Side-chain substitutions in an antibody against an Acetobacter prophage protein

The target is the Mu-like prophage FluMu N-terminal domain-containing protein from Acetobacter, possibly just one domain of it: MATPPKKPEIDPALEDAKKAFEGSVAVTSNGHDCVVRPGEIIVICRDPGFRRAGIEHKAMKVYKPGELKKHQLETLRTEPKLEIIEVG

The starting antibody Fv, with its heavy (H:) and light (L:) chains each numbered sequentially, is: VH: QITLKESGPTLVKPTQTLTLTCTFSGFSLSNPYLGVSWIRQPPGKALEWLASINHLSNVFNNPSLKSRLTVTKDTSKNQVVLTMTNMDPVDTATYYCARIGSILGIPMGLDVWGQGTLVTVSS VL: DIQMTQSPSSLSTSVGDRVTITCRASQGIRNNLAWYQQKPGKAPKLLIYADDILLSGVASRFSGSGSGTDFTFTISSLQPEDVATYFCQQYSLGILTFGQGTKLEIK

Co-folded model of the target and the binder:
Amino acid sequence: MATPPKKPEIDPALEDAKKAFEGSVAVTSNGHDCVVRPGEIIVICRDPGFRRAGIEHKAMKVYKPGELKKHQLETLRTEPKLEIIEVG
Amino acid sequence: QITLKESGPTLVKPTQTLTLTCTFSGFSLSNPYLGVSWIRQPPGKALEWLASINHLSNVFNNPSLKSRLTVTKDTSKNQVVLTMTNMDPVDTATYYCARIGSILGIPMGLDVWGQGTLVTVSS
Amino acid sequence: DIQMTQSPSSLSTSVGDRVTITCRASQGIRNNLAWYQQKPGKAPKLLIYADDILLSGVASRFSGSGSGTDFTFTISSLQPEDVATYFCQQYSLGILTFGQGTKLEIK
């Protein structure tokens, strides 16, 4: 009887990362890379230091779910100096 | 079971070249999500990253040490080799190899480490 | 170069206490931050990456938070087995930089 093929080893760290980053996008801004997950919001400001909705905006910031209050997000969506990307 | 193990000399004289081999099992550098990094830690001090190598053999080096470091791999042997020239007593440290993962081409943390090997540099 | 400033350098506290360790990056690193635990004579162990993702098998009392330049590592209720040195580490721009470490002891 031939030796059965070796069972593929589960790579727990890689499997955890695949699950955690499912639906995510890679973002490069100013030479920095990061992974942005579903439910996160990217705010890009072409005029860093600009203040809106109680926030002093950097060139780019990623907000976790719930970090922006609903009224803040509504205000930011209408601001011509900001680009808002909501990762689905 | 994922393992990495460092091998090489434990005593090196000043000005000599250190060559360390990382032998690993349970994963392959043909996997585009994985790489191997070299890190050192002087006794009682902070960790210092030396270099990383990915599945395409692209090498990323600590800029302060770049001129002294060479990293190569042999995917078929599951080995990565670090060469560090012009060793000095300040380079006395425990040297580790560790696996680094990436998702969407972006590095993550060092999720599996070797046990480390102490390299002493002295006359 | 991105520098990581970790504080405090050492901390002595009691079992059951909440522990907080901070790291500051000299420039923005997005969420490219990991936390490691290292016990004496052992290799570091990854606990958290991408700022707040806990590895499977790591106790839920450990957590990470922050973004950009200011990051916090928390142990919600210190246990005797948590005595170790803790390191933060950034991995932006293809370069890895560790904080100086925080030695955690029990009173």
């Amino acid at each position: 009887m031939a030796t059965p093929p070796k069972k593929p080893e589960i790579d727990p760290a890689l499997e955890d990362a695949k699950k955690a980053f499912e639906g995510s996008v890679a973002v490069t801004s100013n030479g920095h890379d990061c992974v942005v997950r579903p439910g996160e919001i990217i705010v890009i400001c072409r005029d860093p230091g600009f203040r809106r909705a109680g926030i002093e905006h950097k060139a780019m910031k990623v907000y976790k779910p719930g970090e922006l209050k609903k009224h803040q997000l509504e205000t930011l969506r209408t601001e011509p100096k900001l680009e808002i990307i909501e990762v689905g | 079971q994922i393992t990495l193990k460092e091998s090489g000399p434990t005593l090196v004289k000043p000005t000599q070249t250190l060559t360390l081999t990382c032998t690993f099992s349970g994963f392959s550098l043909s996997n585009p999500y994985l790489g191997v990094s070299w890190i050192r830690q002087p006794p009682g001090k902070a960790l210092e990253w030396l270099a990383s190598i990915n599945h395409l053999s692209n090498v990323f080096n600590n800029p302060s040490l770049k001129s002294r470091l060479t990293v190569t791999k042999d995917t078929s042997k599951n080995q990565v080799v670090l060469t560090m020239t012009n060793m000095d007593p300040v380079d006395t440290a425990t040297y580790y190899c560790a696996r680094i993962g990436s998702i969407l081409g972006i590095p993550m943390g060092l999720d599996v480490w070797g046990q480390g090997t102490l390299v002493t540099v002295s006359s | 170069d991105i520098q990581m400033t970790q504080s405090p350098s050492s901390l002595s506290t009691s079992v059951g206490d909440r522990v907080t360790i901070t790291c500051r990056a000299s420039q923005g690193i997005r969420n490219n931050l990991a936390w490691y635990q290292q016990k004496p004579g052992k290799a570091p162990k990854l606990l958290i990456y991408a700022d707040d993702i806990l590895l499977s098998g790591v106790a839920s009392r450990f957590s990470g938070s922050g973004s950009g330049t200011d990051f916090t590592f928390t142990i919600s209720s210190l246990q005797p087995e948590d005595v170790a040195t803790y390191f933060c580490q950034q991995y932006s721009l293809g370069i890895l930089t560790f904080g100086q470490g925080t030695k955690l002891e029990i009173k």

Every structure and binding effect here is a computed estimate that only experiments could confirm.

What does H:Ile106Val do in CDR-H3? Predicted affinity stays about the same, so the starting design remains the current lead. Valine rests against target Asp33, Cys34 and Val35 just as isoleucine does, which suggests that a slightly smaller branched hydrophobe covers this strand adequately.

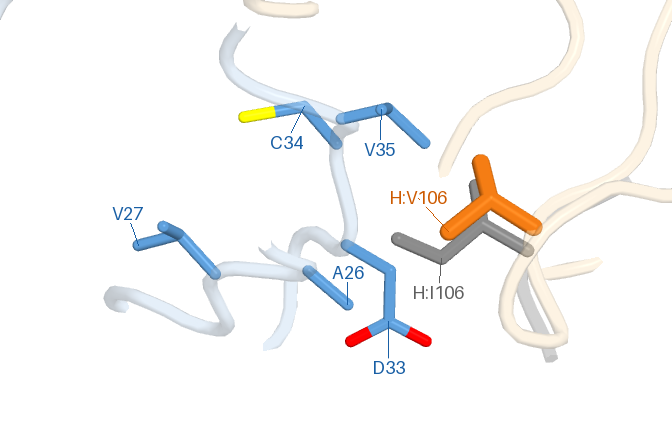
H:Ile106Val near target Asp33, Cys34 and Val35, with the old side chain gray, the new one orange and target residues blue. Throughout, dashed lines are the polar contacts of just the one model drawn; the description keeps to bonds found in a majority of the models.

How does H:Tyr33Arg + L:Asp52Met fare? Predicted affinity falls sharply. In the current lead, the CDR-H1 tyrosine lies against target Leu14, and the CDR-L2 aspartate forms salt bridges with target Arg37 and Lys64. The candidate cannot be placed reliably, but putting a charge beside leucine and removing the acid could each be costly.

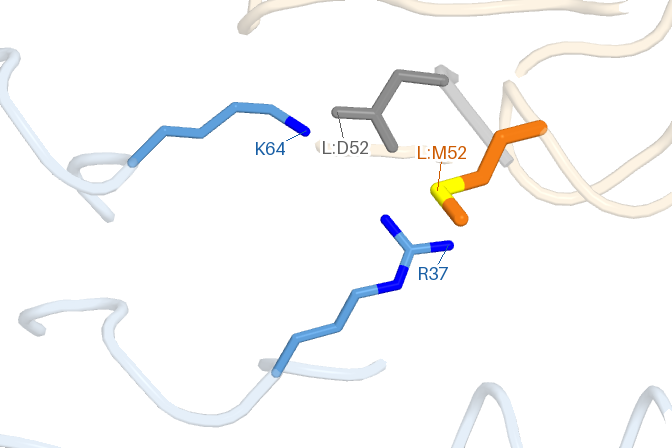
L:Asp52Met with target Arg37 and Lys64.

What about H:Ile106Asn + L:Ser56Met? This candidate is a poorer predicted binder, with no dependable bound structure. L:Ser56 in CDR-L2 only grazes target Asp16, whereas H:Ile106 covers the target strand around Cys34. A polar amide on that patch is the likelier problem, though the pair leaves this unproven.

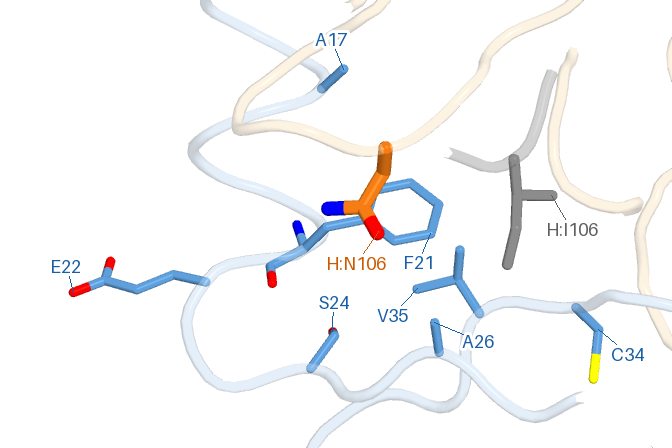
H:Ile106Asn, overlaid on the earlier pose, near target Phe21, Cys34 and Val35.

Does L:Asn31Tyr + L:Ser56Lys make a difference? Predicted binding is essentially unchanged, and the pair is not kept. In CDR-L1, asparagine's hydrogen bond to the backbone of target Val35 gives way to a tyrosine that hydrogen-bonds to Glu40 and leans on Phe21, Arg37 and Lys64. L:Lys56 still only skims target Asp16. The antibody shifts and CDR-H3 trades contacts, so gains and losses may cancel.

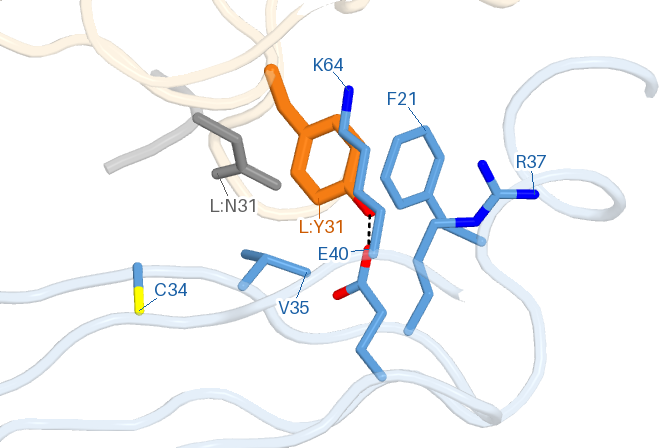
L:Asn31Tyr among target Phe21, Val35, Arg37, Glu40 and Lys64.

What happens with L:Asp52Ser alone? Predicted affinity decreases. The new geometry is uncertain, but neutral serine cannot replace aspartate's salt bridges to target Arg37 and Lys64. Being small and polar seems insufficient here.

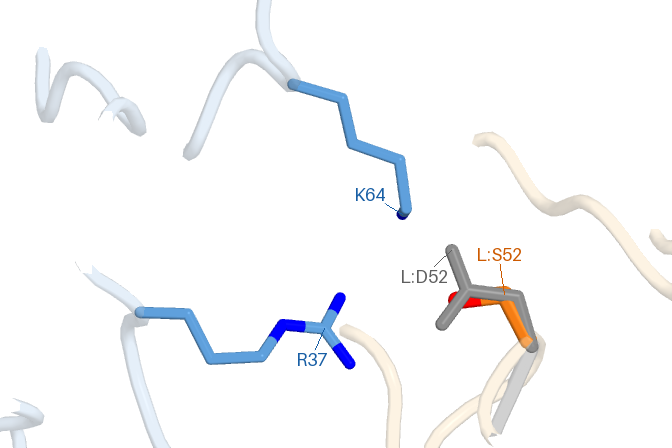
L:Asp52Ser beside target Arg37 and Lys64.

And L:Asp52Glu? It is predicted to bind more weakly, again without a clear placement. Glutamate keeps the charge but adds a methylene, so pairing with target Arg37 and Lys64 probably depends on aspartate's shorter reach as well.

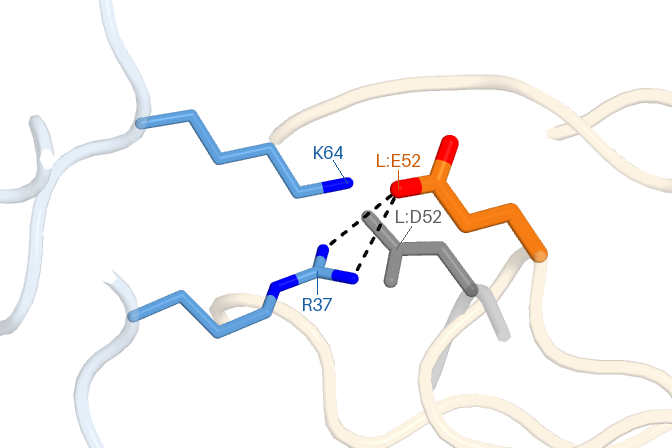
L:Asp52Glu beside target Arg37 and Lys64.

How does CDR-H3 respond to H:Arg99Tyr + H:Ile103Tyr? The pair is predicted to diminish binding, and its contacts are unresolved. H:Arg99 forms a salt bridge with target Asp11, while H:Ile103 sits on target Ala17 and Phe21. The lost charge, the bulkier ring or both could be responsible.

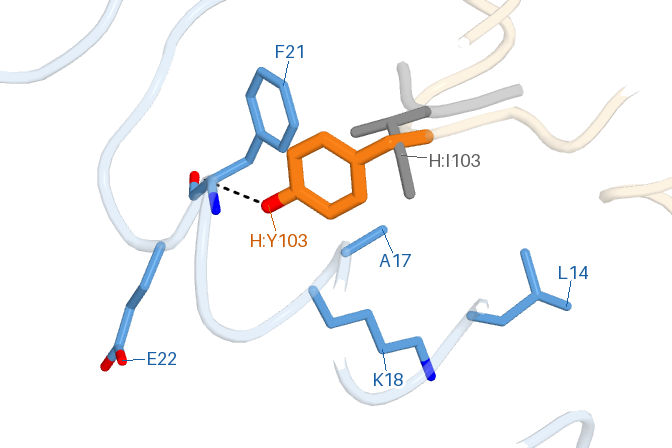
H:Ile103Tyr near target Leu14, Ala17, Lys18 and Phe21.

What comes of H:Arg99Ser + L:Asp51Trp? Predicted affinity drops steeply, and no trustworthy pose emerges. The substitutions remove the charged partners of target Asp11 and Lys64, respectively. Tryptophan may also crowd CDR-L2, but these effects cannot be separated.

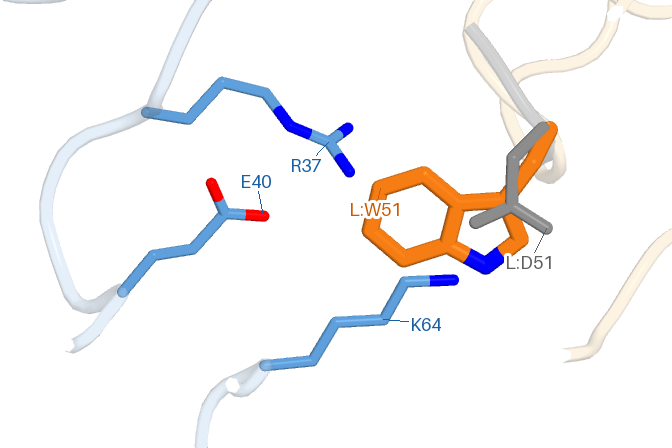
L:Asp51Trp, overlaid on the earlier pose, with target Arg37, Glu40 and Lys64.

What does L:Ser92Tyr do in CDR-L3? It makes a much poorer predicted binder. Serine hydrogen-bonds to target His32, and the far larger tyrosine may not fit that space in this arrangement. There is no reliable model of the candidate to check this against.

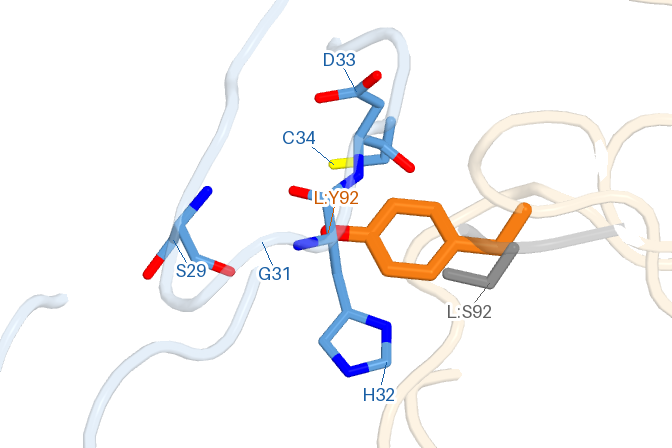
L:Ser92Tyr, overlaid on the earlier pose, near target Gly31, His32 and Asp33.

Does H:Asn31Lys matter in CDR-H1? Predicted affinity falls, and the binding geometry becomes uncertain. The asparagine only brushes target Leu14, so the contacts do not explain the loss.

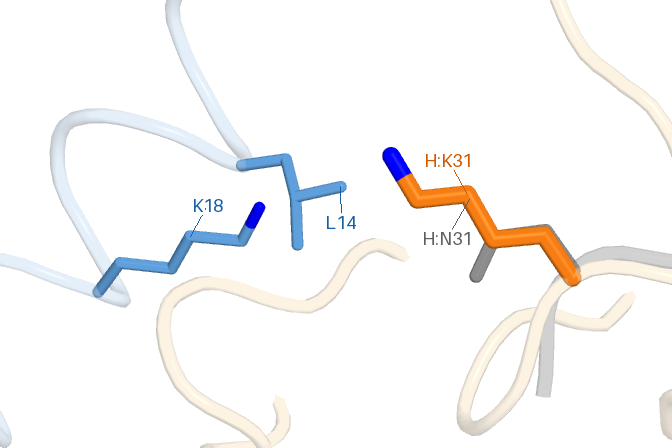
H:Asn31Lys, overlaid on the earlier pose, with target Leu14 and Lys18.

How about L:Asn32Val in CDR-L1? Predicted affinity holds roughly level, and the current lead stays. Valine gives up a hydrogen bond to the backbone of target Asp33 and finds no lasting partner. CDR-H3 contacts rearrange, with H:Ile106 leaving target Asp33 and reaching Phe21, so the bond appears either dispensable or compensated.

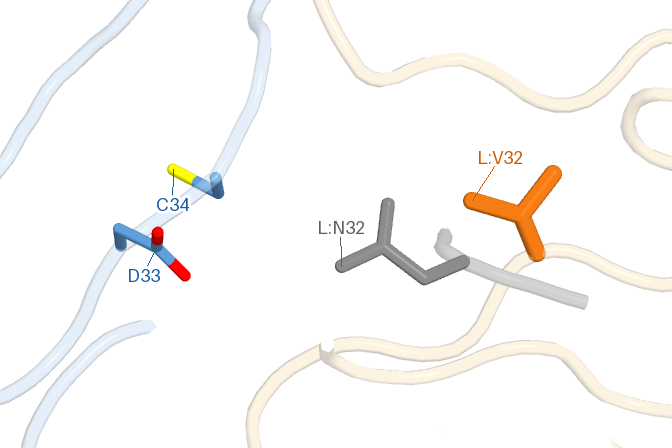
L:Asn32Val beside target Asp33 and Cys34.

What follows from L:Ile29Phe in the same loop? Predicted affinity rises, and this candidate becomes the current lead. Neither side chain consistently touches the target, so the benefit is probably indirect, perhaps through loop shape. The antibody repositions: H:Leu104 leaves target Ser24, Val25 and Ala26 to join H:Ile106 on Phe21, and H:Met108 reaches target Ala13.

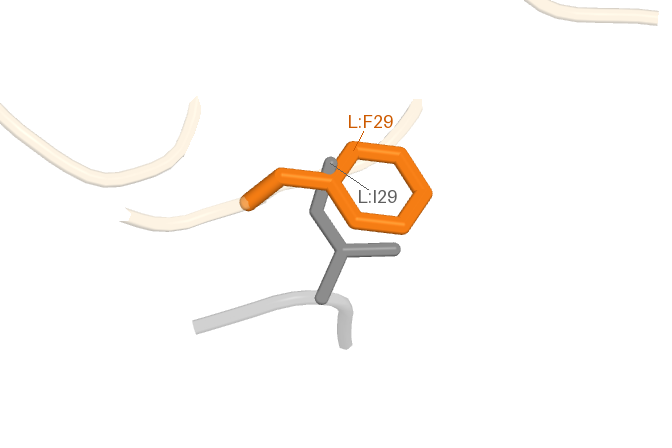
L:Ile29Phe, with no target residue close enough to show.

On this background, how does H:Met108Leu + L:Ala50Val perform? It is predicted to bind far more weakly and has no settled pose. The CDR-H3 methionine spans target Ala13, Leu14 and Ala17, while the CDR-L2 alanine touches target Phe21 and makes a backbone hydrogen bond to Arg37. A branched replacement could fit badly at either site.

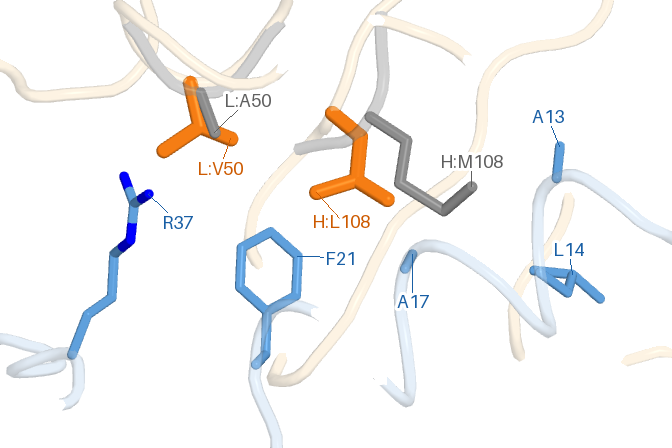
H:Met108Leu + L:Ala50Val, overlaid on the earlier pose, near target Leu14, Ala17, Phe21 and Arg37.

What does H:Ile103Pro + H:Leu104Phe change? Predicted affinity hardly moves, and neither substitution is carried forward. H:Ile103 contacts target Ala17, Lys18 and Phe21, whereas proline meets Leu14 and Ala17. Position H:104 switches from target Phe21 to Lys18. This part of CDR-H3 seems to accept different nonpolar shapes by repacking.

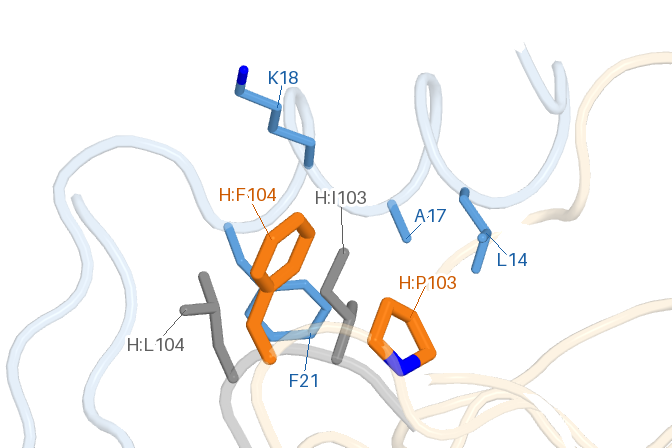
H:Ile103Pro + H:Leu104Phe with target Leu14, Ala17, Lys18 and Phe21.

Where does H:Asn31Trp land? It is a poorer predicted binder than the current lead. A glancing contact with target Leu14 becomes an equally faint one with Glu9 and Asp11, so the large ring gains little. Elsewhere, L:Arg30 approaches target Arg37, which may add repulsion.

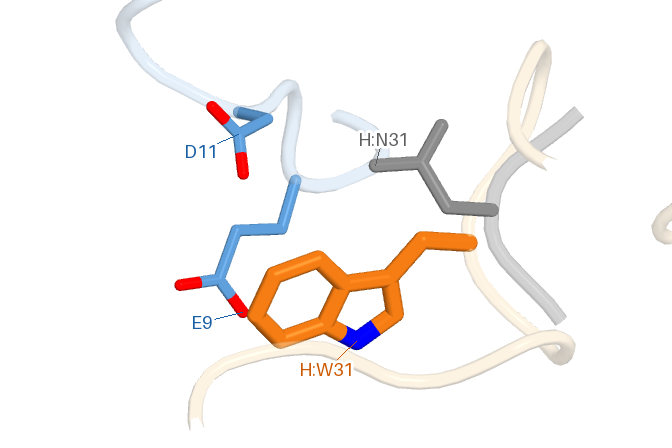
H:Asn31Trp near target Glu9 and Asp11, with the previous binder overlaid on the new pose.

What is the effect of H:Phe27Tyr + H:Ile106Trp? Predicted affinity decreases greatly, leaving no convincing complex. H:Phe27 in CDR-H1 has no stable target contact, while H:Ile106 now nestles against target Phe21 and Val35. Tryptophan plausibly overfills that space, although the tyrosine could contribute by disturbing its own loop.

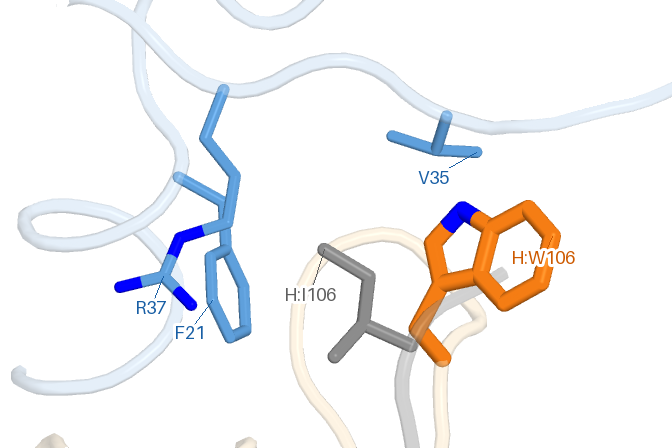
H:Ile106Trp, overlaid on the earlier pose, with target Phe21, Val35 and Arg37.

How does CDR-L3 take L:Tyr91Arg + L:Ser92Tyr? The pair is predicted to boost binding strongly, making this candidate the current lead. Neither position held a steady contact in the preceding lead. Now L:Arg91 forms a salt bridge with target Asp33, and L:Tyr92 lies against target His32. The pose shifts too, bringing H:Ile103 onto target Val35 and returning H:Leu104 to Ser24 and Val25.

L:Ser92Tyr alone sharply lowered the starting design's predicted affinity, so its effect seems to depend on context. L:Arg91, L:Phe29 or both may favor a pose with room for the ring, and neither new substitution can take sole credit.

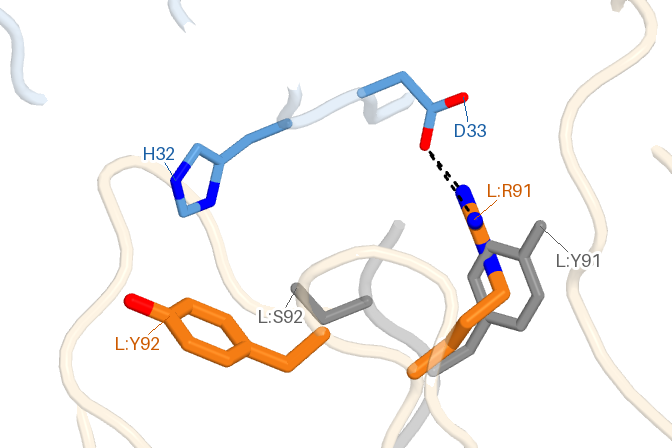
L:Tyr91Arg + L:Ser92Tyr with target His32 and Asp33, the previous binder overlaid on the new pose.

What results from L:Arg30Asp + L:Ala50Glu? Predicted affinity falls, so the current lead stands. Although L:Arg30 in CDR-L1 sits near the like charges of target Arg37 and Lys64, it forms a salt bridge with Glu40 and hydrogen-bonds to the Val35 backbone. Aspartate trades these for a hydrogen bond to target His32, while L:Glu50 keeps alanine's contacts with target Phe21 and Arg37. As the antibody moves, L:Phe29 also loses its packing against target Val27 and Ser29. These losses may outweigh any relief from repulsion.

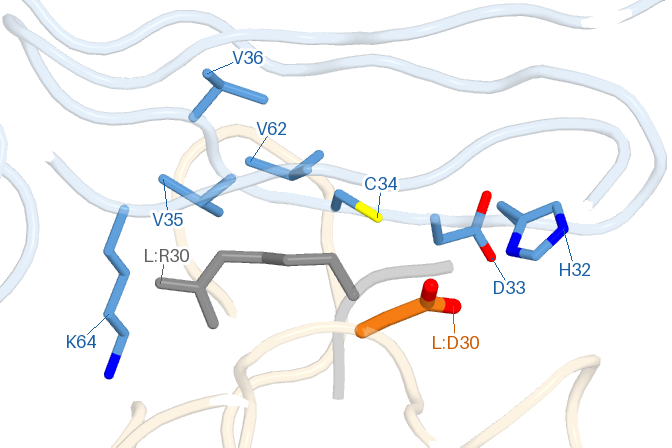
L:Arg30Asp near target His32, Cys34, Val35, Val62 and Lys64.

The best design overall carries L:Ile29Phe + L:Tyr91Arg + L:Ser92Tyr. It is predicted to bind far more tightly than the start, and its interface is modelled with moderate confidence.

Its sequence is: VH: QITLKESGPTLVKPTQTLTLTCTFSGFSLSNPYLGVSWIRQPPGKALEWLASINHLSNVFNNPSLKSRLTVTKDTSKNQVVLTMTNMDPVDTATYYCARIGSILGIPMGLDVWGQGTLVTVSS VL: DIQMTQSPSSLSTSVGDRVTITCRASQGFRNNLAWYQQKPGKAPKLLIYADDILLSGVASRFSGSGSGTDFTFTISSLQPEDVATYFCQQRYLGILTFGQGTKLEIK

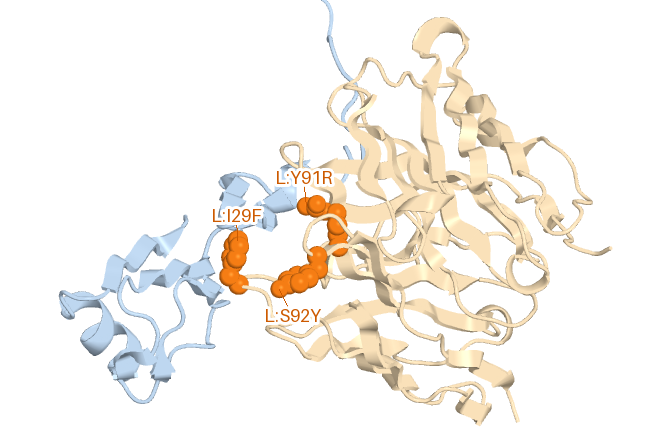
The final complex, with the target pale blue, the binder pale orange and the substituted side chains as orange spheres.

For this target, the predictions favor nonpolar cover over Phe21 and the strands around Ala26, Cys34 and Val35. H:Ile103, H:Leu104 and H:Ile106 supply much of it, with L:Tyr49, L:Ala50 and L:Ile53 also surrounding target Phe21. Position H:106 appears to suit a medium branched side chain, either isoleucine or valine. An aromatic ring is favored at L:29, which in the final pose lies against target Val27, His32, Cys34 and Met60.

Around this patch, the predictions favor well-placed charges: L:Asp51 and L:Asp52 facing target Lys64 and Arg37, L:Arg30 facing target Glu40, and L:Arg91 facing target Asp33, accompanied by L:Tyr92 on target His32. They argue against neutralizing or lengthening L:Asp52, putting lysine or tryptophan at H:31, and adding L:Tyr92 on its own. More tentatively, since the evidence comes from paired substitutions, they disfavor polar or very bulky residues at H:106 and larger ones at L:50.